User: The target is a bacterial HPt domain-containing protein. Where does this nanobody sit on it?

Target sequence: MIDWRRVNELKDEIGEEDFGEVAEIFLEEVDEVIARLRSSPDPALYEQDMHFLKGSALNLGFRGLSEICGQNETDAANGQGHQIQLEPVFTTYEQSKLEFMTKC

Starting nanobody: QLQLQESGPGLVKPSETLSLTCTVSGGLINLVVYYWGWIRQPPGKGLEWIGHIDYEGSPKYNPSLENRVTISVDTSKNQFSLKLSSVTAADTAVYYCARVRYVSLIFDHRGQGTLVTVSS

A model of the two together, with the target as the first chain:
């Protein structure tokens, strides 16, 4: 679930070459966070991890991921981190990443 | 190309506040995939992470300094800043501003550094 209007706005703002670098860094960093959340989930880190995922996803047009992580960030900040289900984060990221990689 | 430049006083008196500004040129500070941070290197020692901040103003600080440190961002000037209160001679160091990655805390770009001496 990609906001392609946002993706194109960013490309226009910084140029294709710089966009490629930003996208590469985003995918590397998000892959690392997702891998840690899968293998060693730590609710004490959820608020900061969801904050990073929300902001990075929004800026790169990963709208579906940003919306899920935004709700999870709010829940963690309100002491409701135990209610957070990570599987929607994983599924949404993997689907969005595939769409992004096939069109970029 | 991306450049980061530290500015601020090179001499600060004990108990006062160290204040530095980093000006970013050749890039945009508001790209949320990047964090913007401060590191320092005391004489003869390794680099010490002070903290970093995202474009929304959400900071993360070294726990050993968090009671004394404030990092802020001004996206309209493409700048971010460091304030370190109640300084002592132990805070004498070369201070660098840097672009920081979230997961690894790797500083993939940093400024030239500015020496700040805490002395009477």
């Amino acid at each position: 679930m990609i906001d392609w209007r946002r993706v194109n706005e960013l490309k226009d703002e910084i140029g294709e070459e710089d966009f490629g670098e930003v996208a590469e860094i985003f995918l590397e960093e998000v892959d690392e966070v997702i891998a840690r959340l899968r293998s060693s989930p730590d609710p004490a880190l959820y608020e900061q991890d969801m904050h990073f995922l929300k902001g990075s996803a929004l800026n790169l047009g990963f709208r579906g991921l940003s919306e899920i992580c935004g709700q999870n960030e709010t829940d963690a900040a309100n002491g409701q981190g135990h209610q957070i289900q990570l599987e929607p984060v994983f599924t949404t990221y993997e689907q969005s990443k595939l769409e992004f990689m096939t069109k970029c | 190309q991306l450049q980061l430049q530290e500015s601020g006083p090179g001499l600060v008196k004990p108990s006062e506040t160290l204040s530095l500004t980093c000006t970013v040129s050749g890039g945009l500070i508001n790209l949320v995939v990047y964090y913007w941070g401060w590191i320092r290197q005391p004489p003869g020692k390794g680099l010490e992470w002070i903290g970093h901040i995202d474009y929304e103003g959400s900071p993360k600080y070294n726990p050993s300094l968090e009671n004394r440190v404030t990092i802020s961002v001004d996206t309209s000037k493409n700048q971010f800043s460091l304030k370190l209160s109640s300084v002592t001679a132990a805070d004498t160091a070369v201070y660098y501003c840097a672009r920081v990655r979230y997961v690894s805390l790797i500083f993939d770009h940093r400024g030239q550094g500015t020496l700040v001496t805490v002395s009477s």

Model: On a helical surface, with a hydrophobic patch of target V22, I25, F26 and F52 bordered by acidic residues. The nanobody's CDR1 covers the patch, CDR2 reaches target Q48 and H51, and CDR3 meets the acidic border. Each chain is numbered sequentially, without an antibody scheme. All structures and binding effects here are computed, not measured.

User: What does the binder edit L31Y do?

Model: Predicted affinity is about unchanged, so the start remains the working design. In CDR1, leucine only grazes target L10, V22 and N59. Tyrosine rests against L10, I14 and N59, but the closer contact brings no evident benefit.

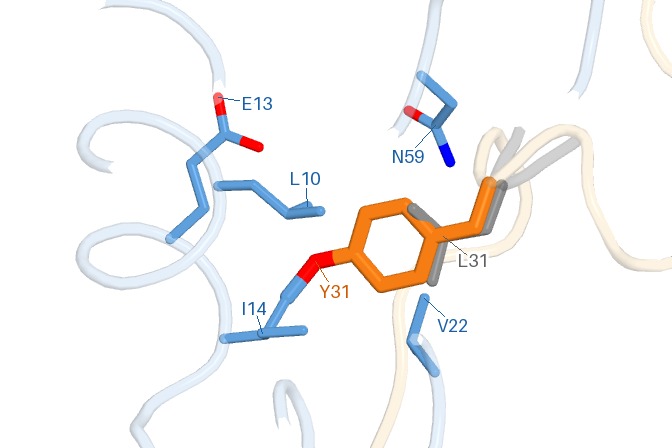
L31Y near target L10, I14 and N59, with the old side chain gray, the new one orange and target residues blue. The close-ups each come from a single predicted structure, whose polar contacts are dashed; the description keeps to bonds found in a majority of the models.

User: And L31S?

Model: This candidate is a poorer predicted binder. It has no reliable pose, though losing leucine's hydrophobic bulk is a plausible cause.

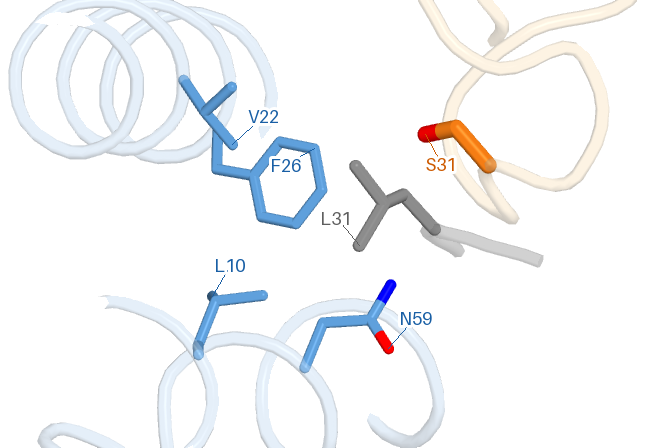
L31S beside target L10, V22, F26 and N59.

User: What about D54T in CDR2?

Model: Computed binding goes up, and this becomes the working design. Aspartate hydrogen-bonds to target H51. Threonine makes no lasting contact, and binder E56 bonds to H51 instead. Binder L31 and V33 gain packing against target F26 and E29, respectively, while some contacts disappear, including binder R99's salt bridge to target E21. The benefit therefore seems indirect.

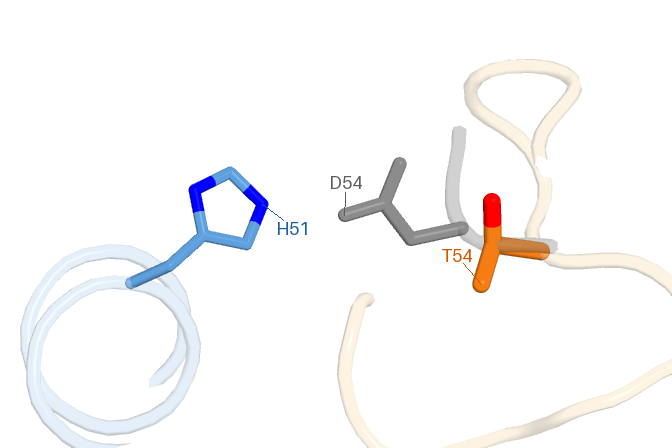
D54T beside target H51.

User: How does L28H/L31H fare?

Model: It scores far below the working design. Binder L28 lies against target E13 and I14, and L31 against F26, whereas the histidine candidate cannot be placed reliably. More polar rings may suit these contacts poorly, but the two effects cannot be separated.

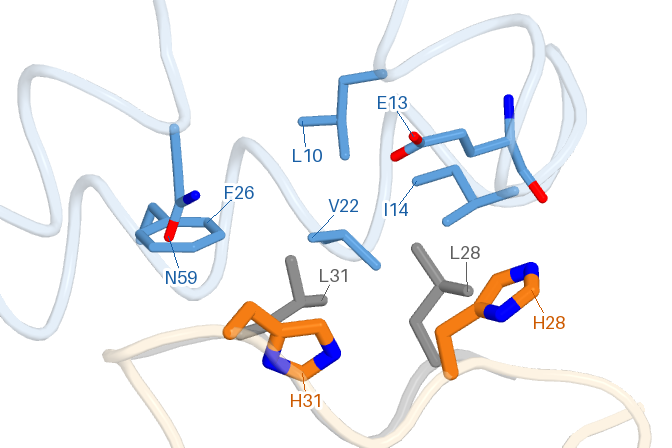
L28H/L31H overlaid on the earlier pose, near target E13, I14 and F26.

User: And L31Y/V103P?

Model: Predicted affinity decreases sharply, and the pose is uncertain. In CDR3, V103 touches target E29, E32, V33 and F52, and its backbone hydrogen-bonds to E29. Proline lacks an amide hydrogen and constrains the loop, making it the likelier cause. However, L31Y's neutral result comes from the starting design, and here it replaces a leucine touching target F26.

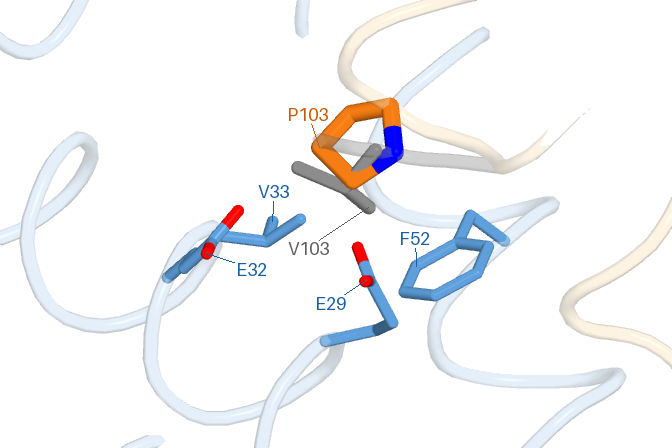
V103P among target E29, E32, V33 and F52.

User: What happens with V32I/Y34N?

Model: It is a better predicted binder, and both CDR1 edits join the working design. Valine contacts target F26, F52, G55 and S56, while isoleucine, in a shifted pose, meets I25. Tyrosine's packing against target I25 gives way to asparagine's light contact with I25, E29 and F52. Binder L31 moves from target F26 to L10, and binder R99 gains a salt bridge to target E29. The repositioning may explain the gain, but neither edit can be credited alone.

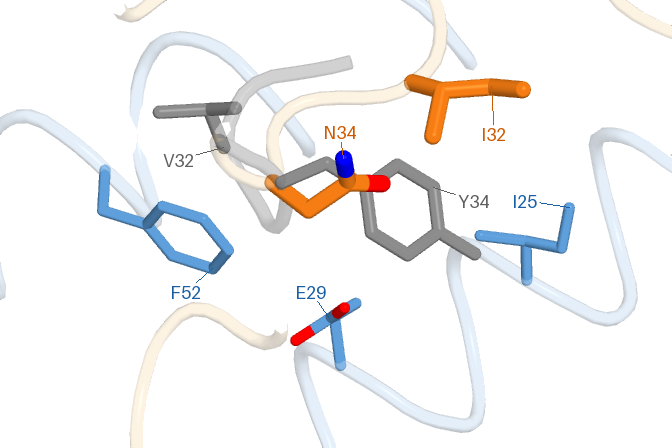
V32I/Y34N near target I25, E29 and F52, with the old binder overlaid on the new pose.

User: What about G27E/V33M?

Model: Computed binding goes down steeply. Beforehand, binder G27 grazes target V22 and binder V33 rests on target S56. Afterwards, no dependable pose emerges. Added negative charge near an acidic surface could hurt, as could a poor fit for methionine.

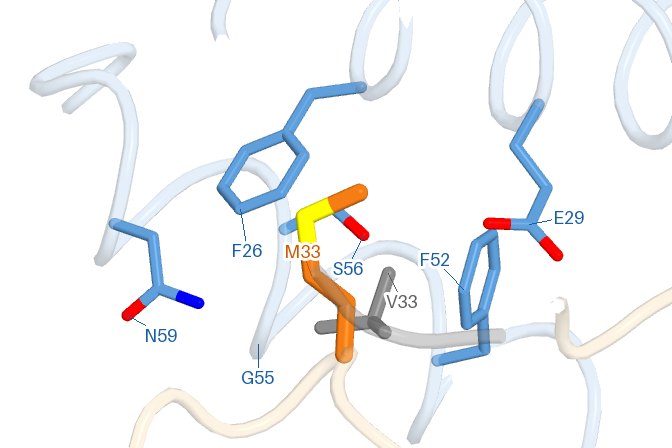
Binder V33M near target F26, F52 and S56.

User: And Y102R in CDR3?

Model: This is a much poorer predicted binder, with no settled pose. Tyrosine fits against target V33, Q48 and F52 and hydrogen-bonds to Q48 and D49. Arginine's charge apparently cannot replace that combination of ring and hydroxyl.

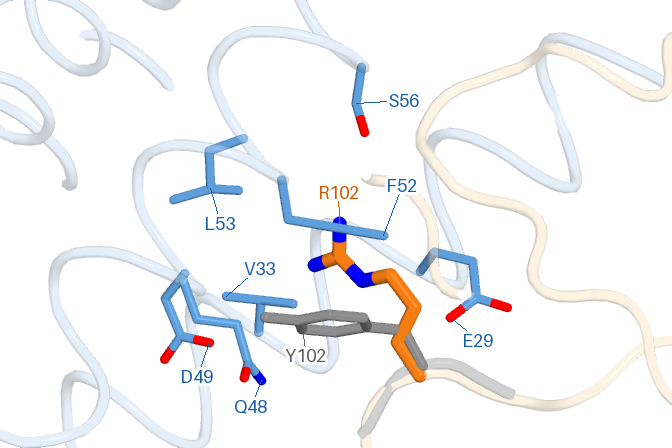
Y102R overlaid on the earlier pose, near target V33, Q48, D49 and F52.

User: How does G26Q/V103L compare?

Model: It scores far below the working design. Binder G26 skims target D18 and E21, and V103 sits against target E32, V33 and R36. The new contacts are uncertain, and either lost glycine flexibility or leucine's different shape might be responsible.

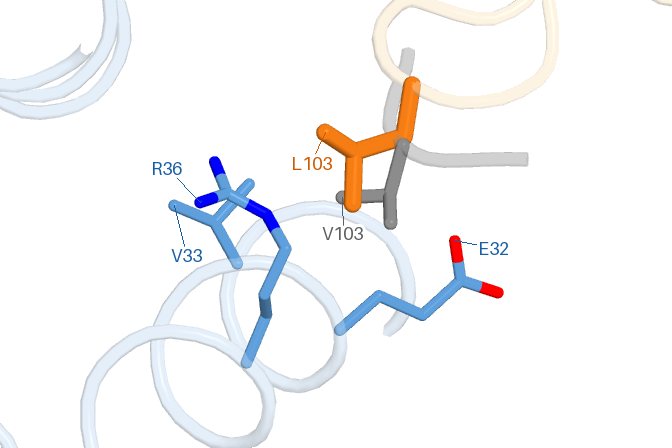
V103L beside target E32, V33 and R36.

User: What does S104M do?

Model: Predicted affinity decreases greatly. This CDR3 serine only brushes target E32, and the methionine candidate has no trustworthy pose, so the contacts do not explain the loss.

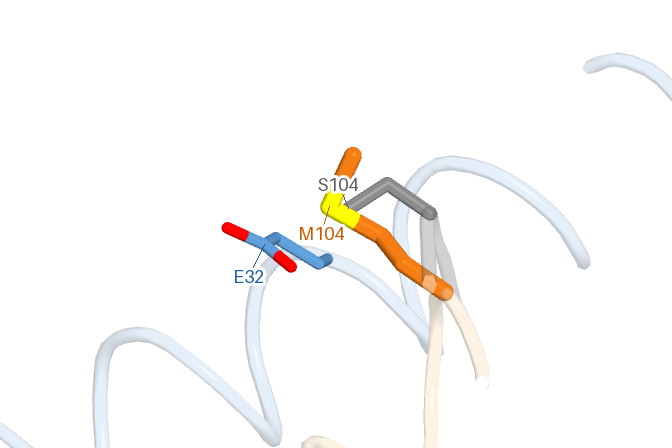
S104M beside target E32.

User: And E56Q?

Model: Computed binding goes down. The CDR2 glutamate both touches and hydrogen-bonds to target H51, while glutamine hardly reaches it. Despite added packing elsewhere, the result suggests that this histidine prefers a carboxylate partner.

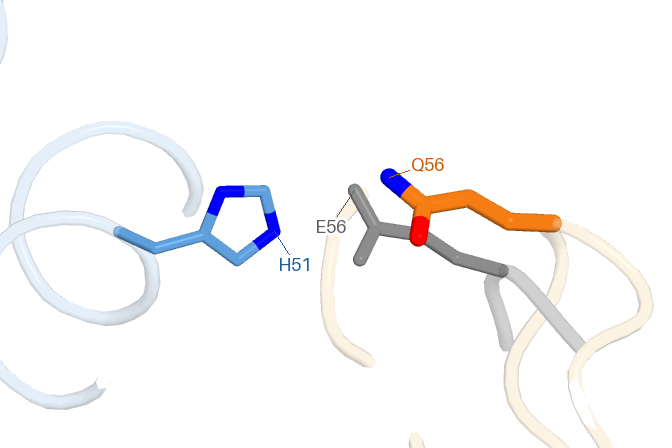
E56Q beside target H51.

User: What about L31Q?

Model: It is a far poorer predicted binder. Leucine now lies against target L10 and N59, and the glutamine candidate's placement is unclear. Alongside the serine and tyrosine results, this suggests a need for hydrophobic bulk.

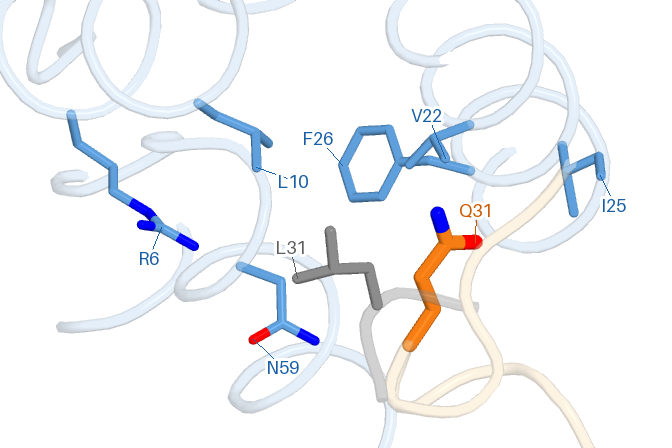
L31Q overlaid on the earlier pose, near target L10, F26 and N59.

User: How does I32L fare?

Model: It scores below the working design. Leucine keeps isoleucine's contact with target I25 and adds V22, while binder L31 gains a backbone hydrogen bond to target N59. These additions leave the decline unexplained.

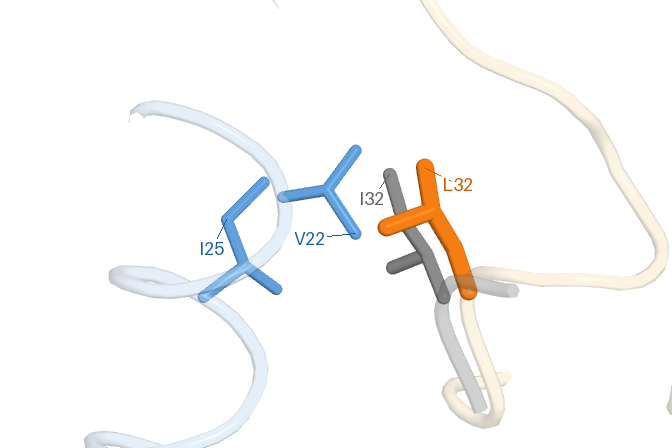
I32L beside target V22 and I25.

User: And N30D in CDR1?

Model: Predicted affinity decreases sharply. Asparagine only grazes target N59, and the aspartate candidate lacks a reliable pose. Repulsion from the acidic target is possible, but no contact demonstrates it.

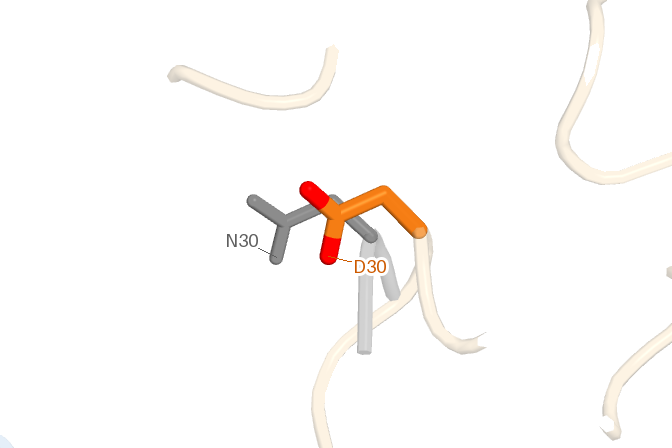
N30D overlaid on the earlier pose, with no target residue close enough to draw.

User: What happens with Y102S?

Model: Computed binding goes down a long way. Serine keeps the backbone hydrogen bond to target E29 but loses tyrosine's contacts with target V33, Q48, D49 and F52. Binder R99 also loses its salt bridge. As with arginine, the missing aromatic side chain seems decisive.

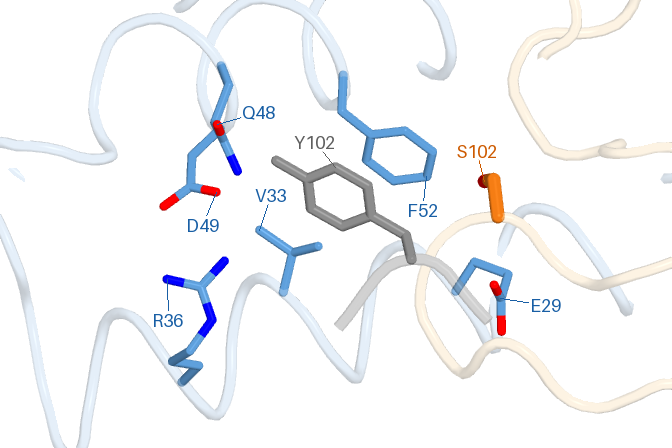
Y102S among target E29, V33, Q48, D49 and F52.

User: How does V33Y/V103Q compare?

Model: It scores far below the working design. Binder V33 touches target S56, and binder V103 meets target E32, V33 and R36, but their replacements cannot be placed with confidence. A bulky ring may crowd CDR1, or glutamine may spoil the CDR3 packing, and the pair does not reveal which.

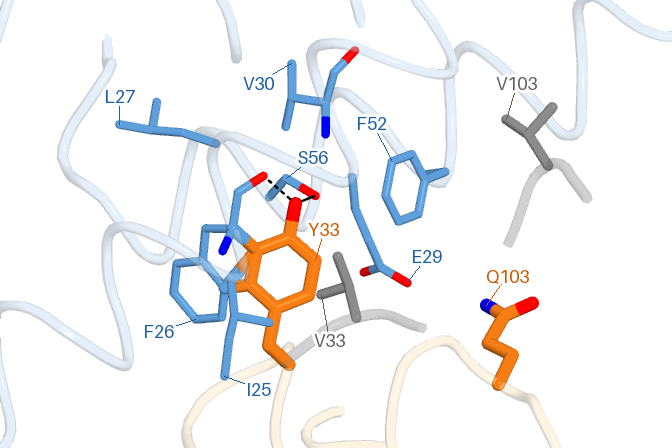
Binder V33Y/V103Q near target F26, E29, F52 and S56.

User: What about binder V33Q?

Model: Predicted affinity increases greatly, and this becomes the working design. Where valine rests on target S56, glutamine lies against F52 and G55 and makes a backbone hydrogen bond to S56. Binder I32 gains target F26 and F52, and binder L31 gains a backbone hydrogen bond to target N59. Glutamine's flexible stem and polar tip may suit the edge of the patch, letting CDR1 settle more closely onto it.

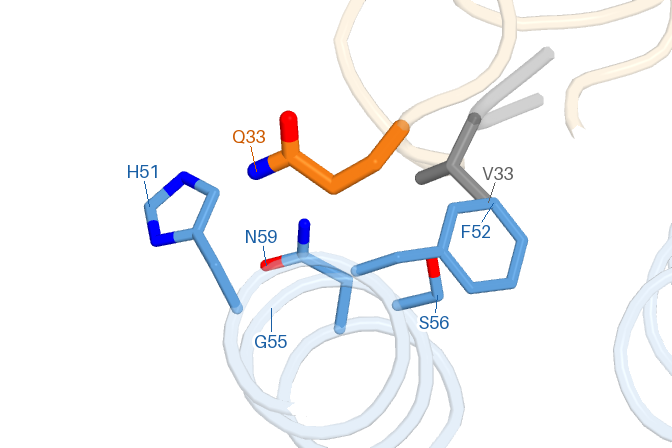
Binder V33Q beside target F52, G55 and S56.

User: And R101I/H109Q in CDR3?

Model: This candidate is a much poorer predicted binder, with an uncertain pose. Binder R101 forms salt bridges with target E28 and E32, while binder H109 hydrogen-bonds to target E21 and touches I25. Losing a positive charge at the acidic border probably hurts, though the histidine edit may contribute.

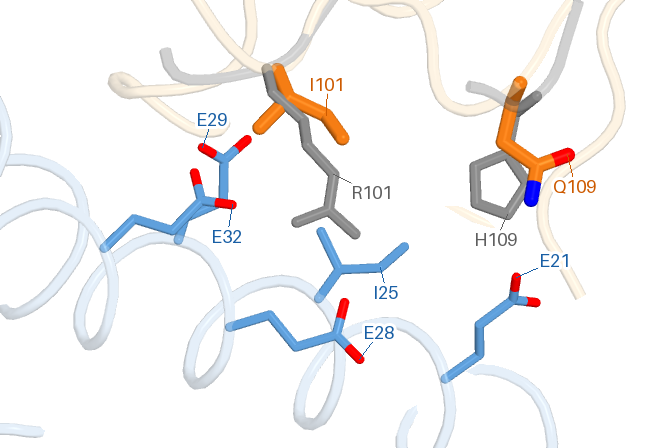
R101I/H109Q overlaid on the earlier pose, near target E21, I25, E28 and E32.

User: Which candidate ranks highest overall?

Model: The one carrying V32I/V33Q/Y34N/D54T. It scores far above the start, and its interface is predicted with confidence.

Final sequence: QLQLQESGPGLVKPSETLSLTCTVSGGLINLIQNYWGWIRQPPGKGLEWIGHITYEGSPKYNPSLENRVTISVDTSKNQFSLKLSSVTAADTAVYYCARVRYVSLIFDHRGQGTLVTVSS

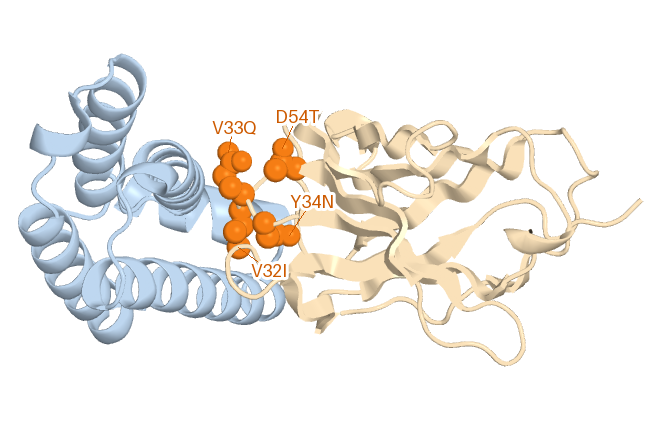
The final complex, with the target pale blue, the binder pale orange and side chains that differ from the start as orange spheres.

User: What does this target want from a binder?

Model: In CDR1, the predictions favor hydrophobic side chains at 28, 31 and 32, covering target L10, I14, I25, F26 and F52, with isoleucine over leucine at 32. Beside them, they favor glutamine at 33, against target F52, G55 and S56. In CDR2, they prefer threonine at 54 and glutamate at 56, which bonds to target H51. In CDR3, they favor tyrosine at 102 against target Q48, D49 and F52, a compact valine at 103, and keeping the arginines at 99 and 101 opposite target E28, E29 and E32.

They disfavor serine or glutamine at binder position 31, aspartate at 30, methionine at 104, and losing either the carboxylate at 56 or the ring at 102. Changes at 28, 101 and 103 also look risky, though that evidence comes only from paired edits.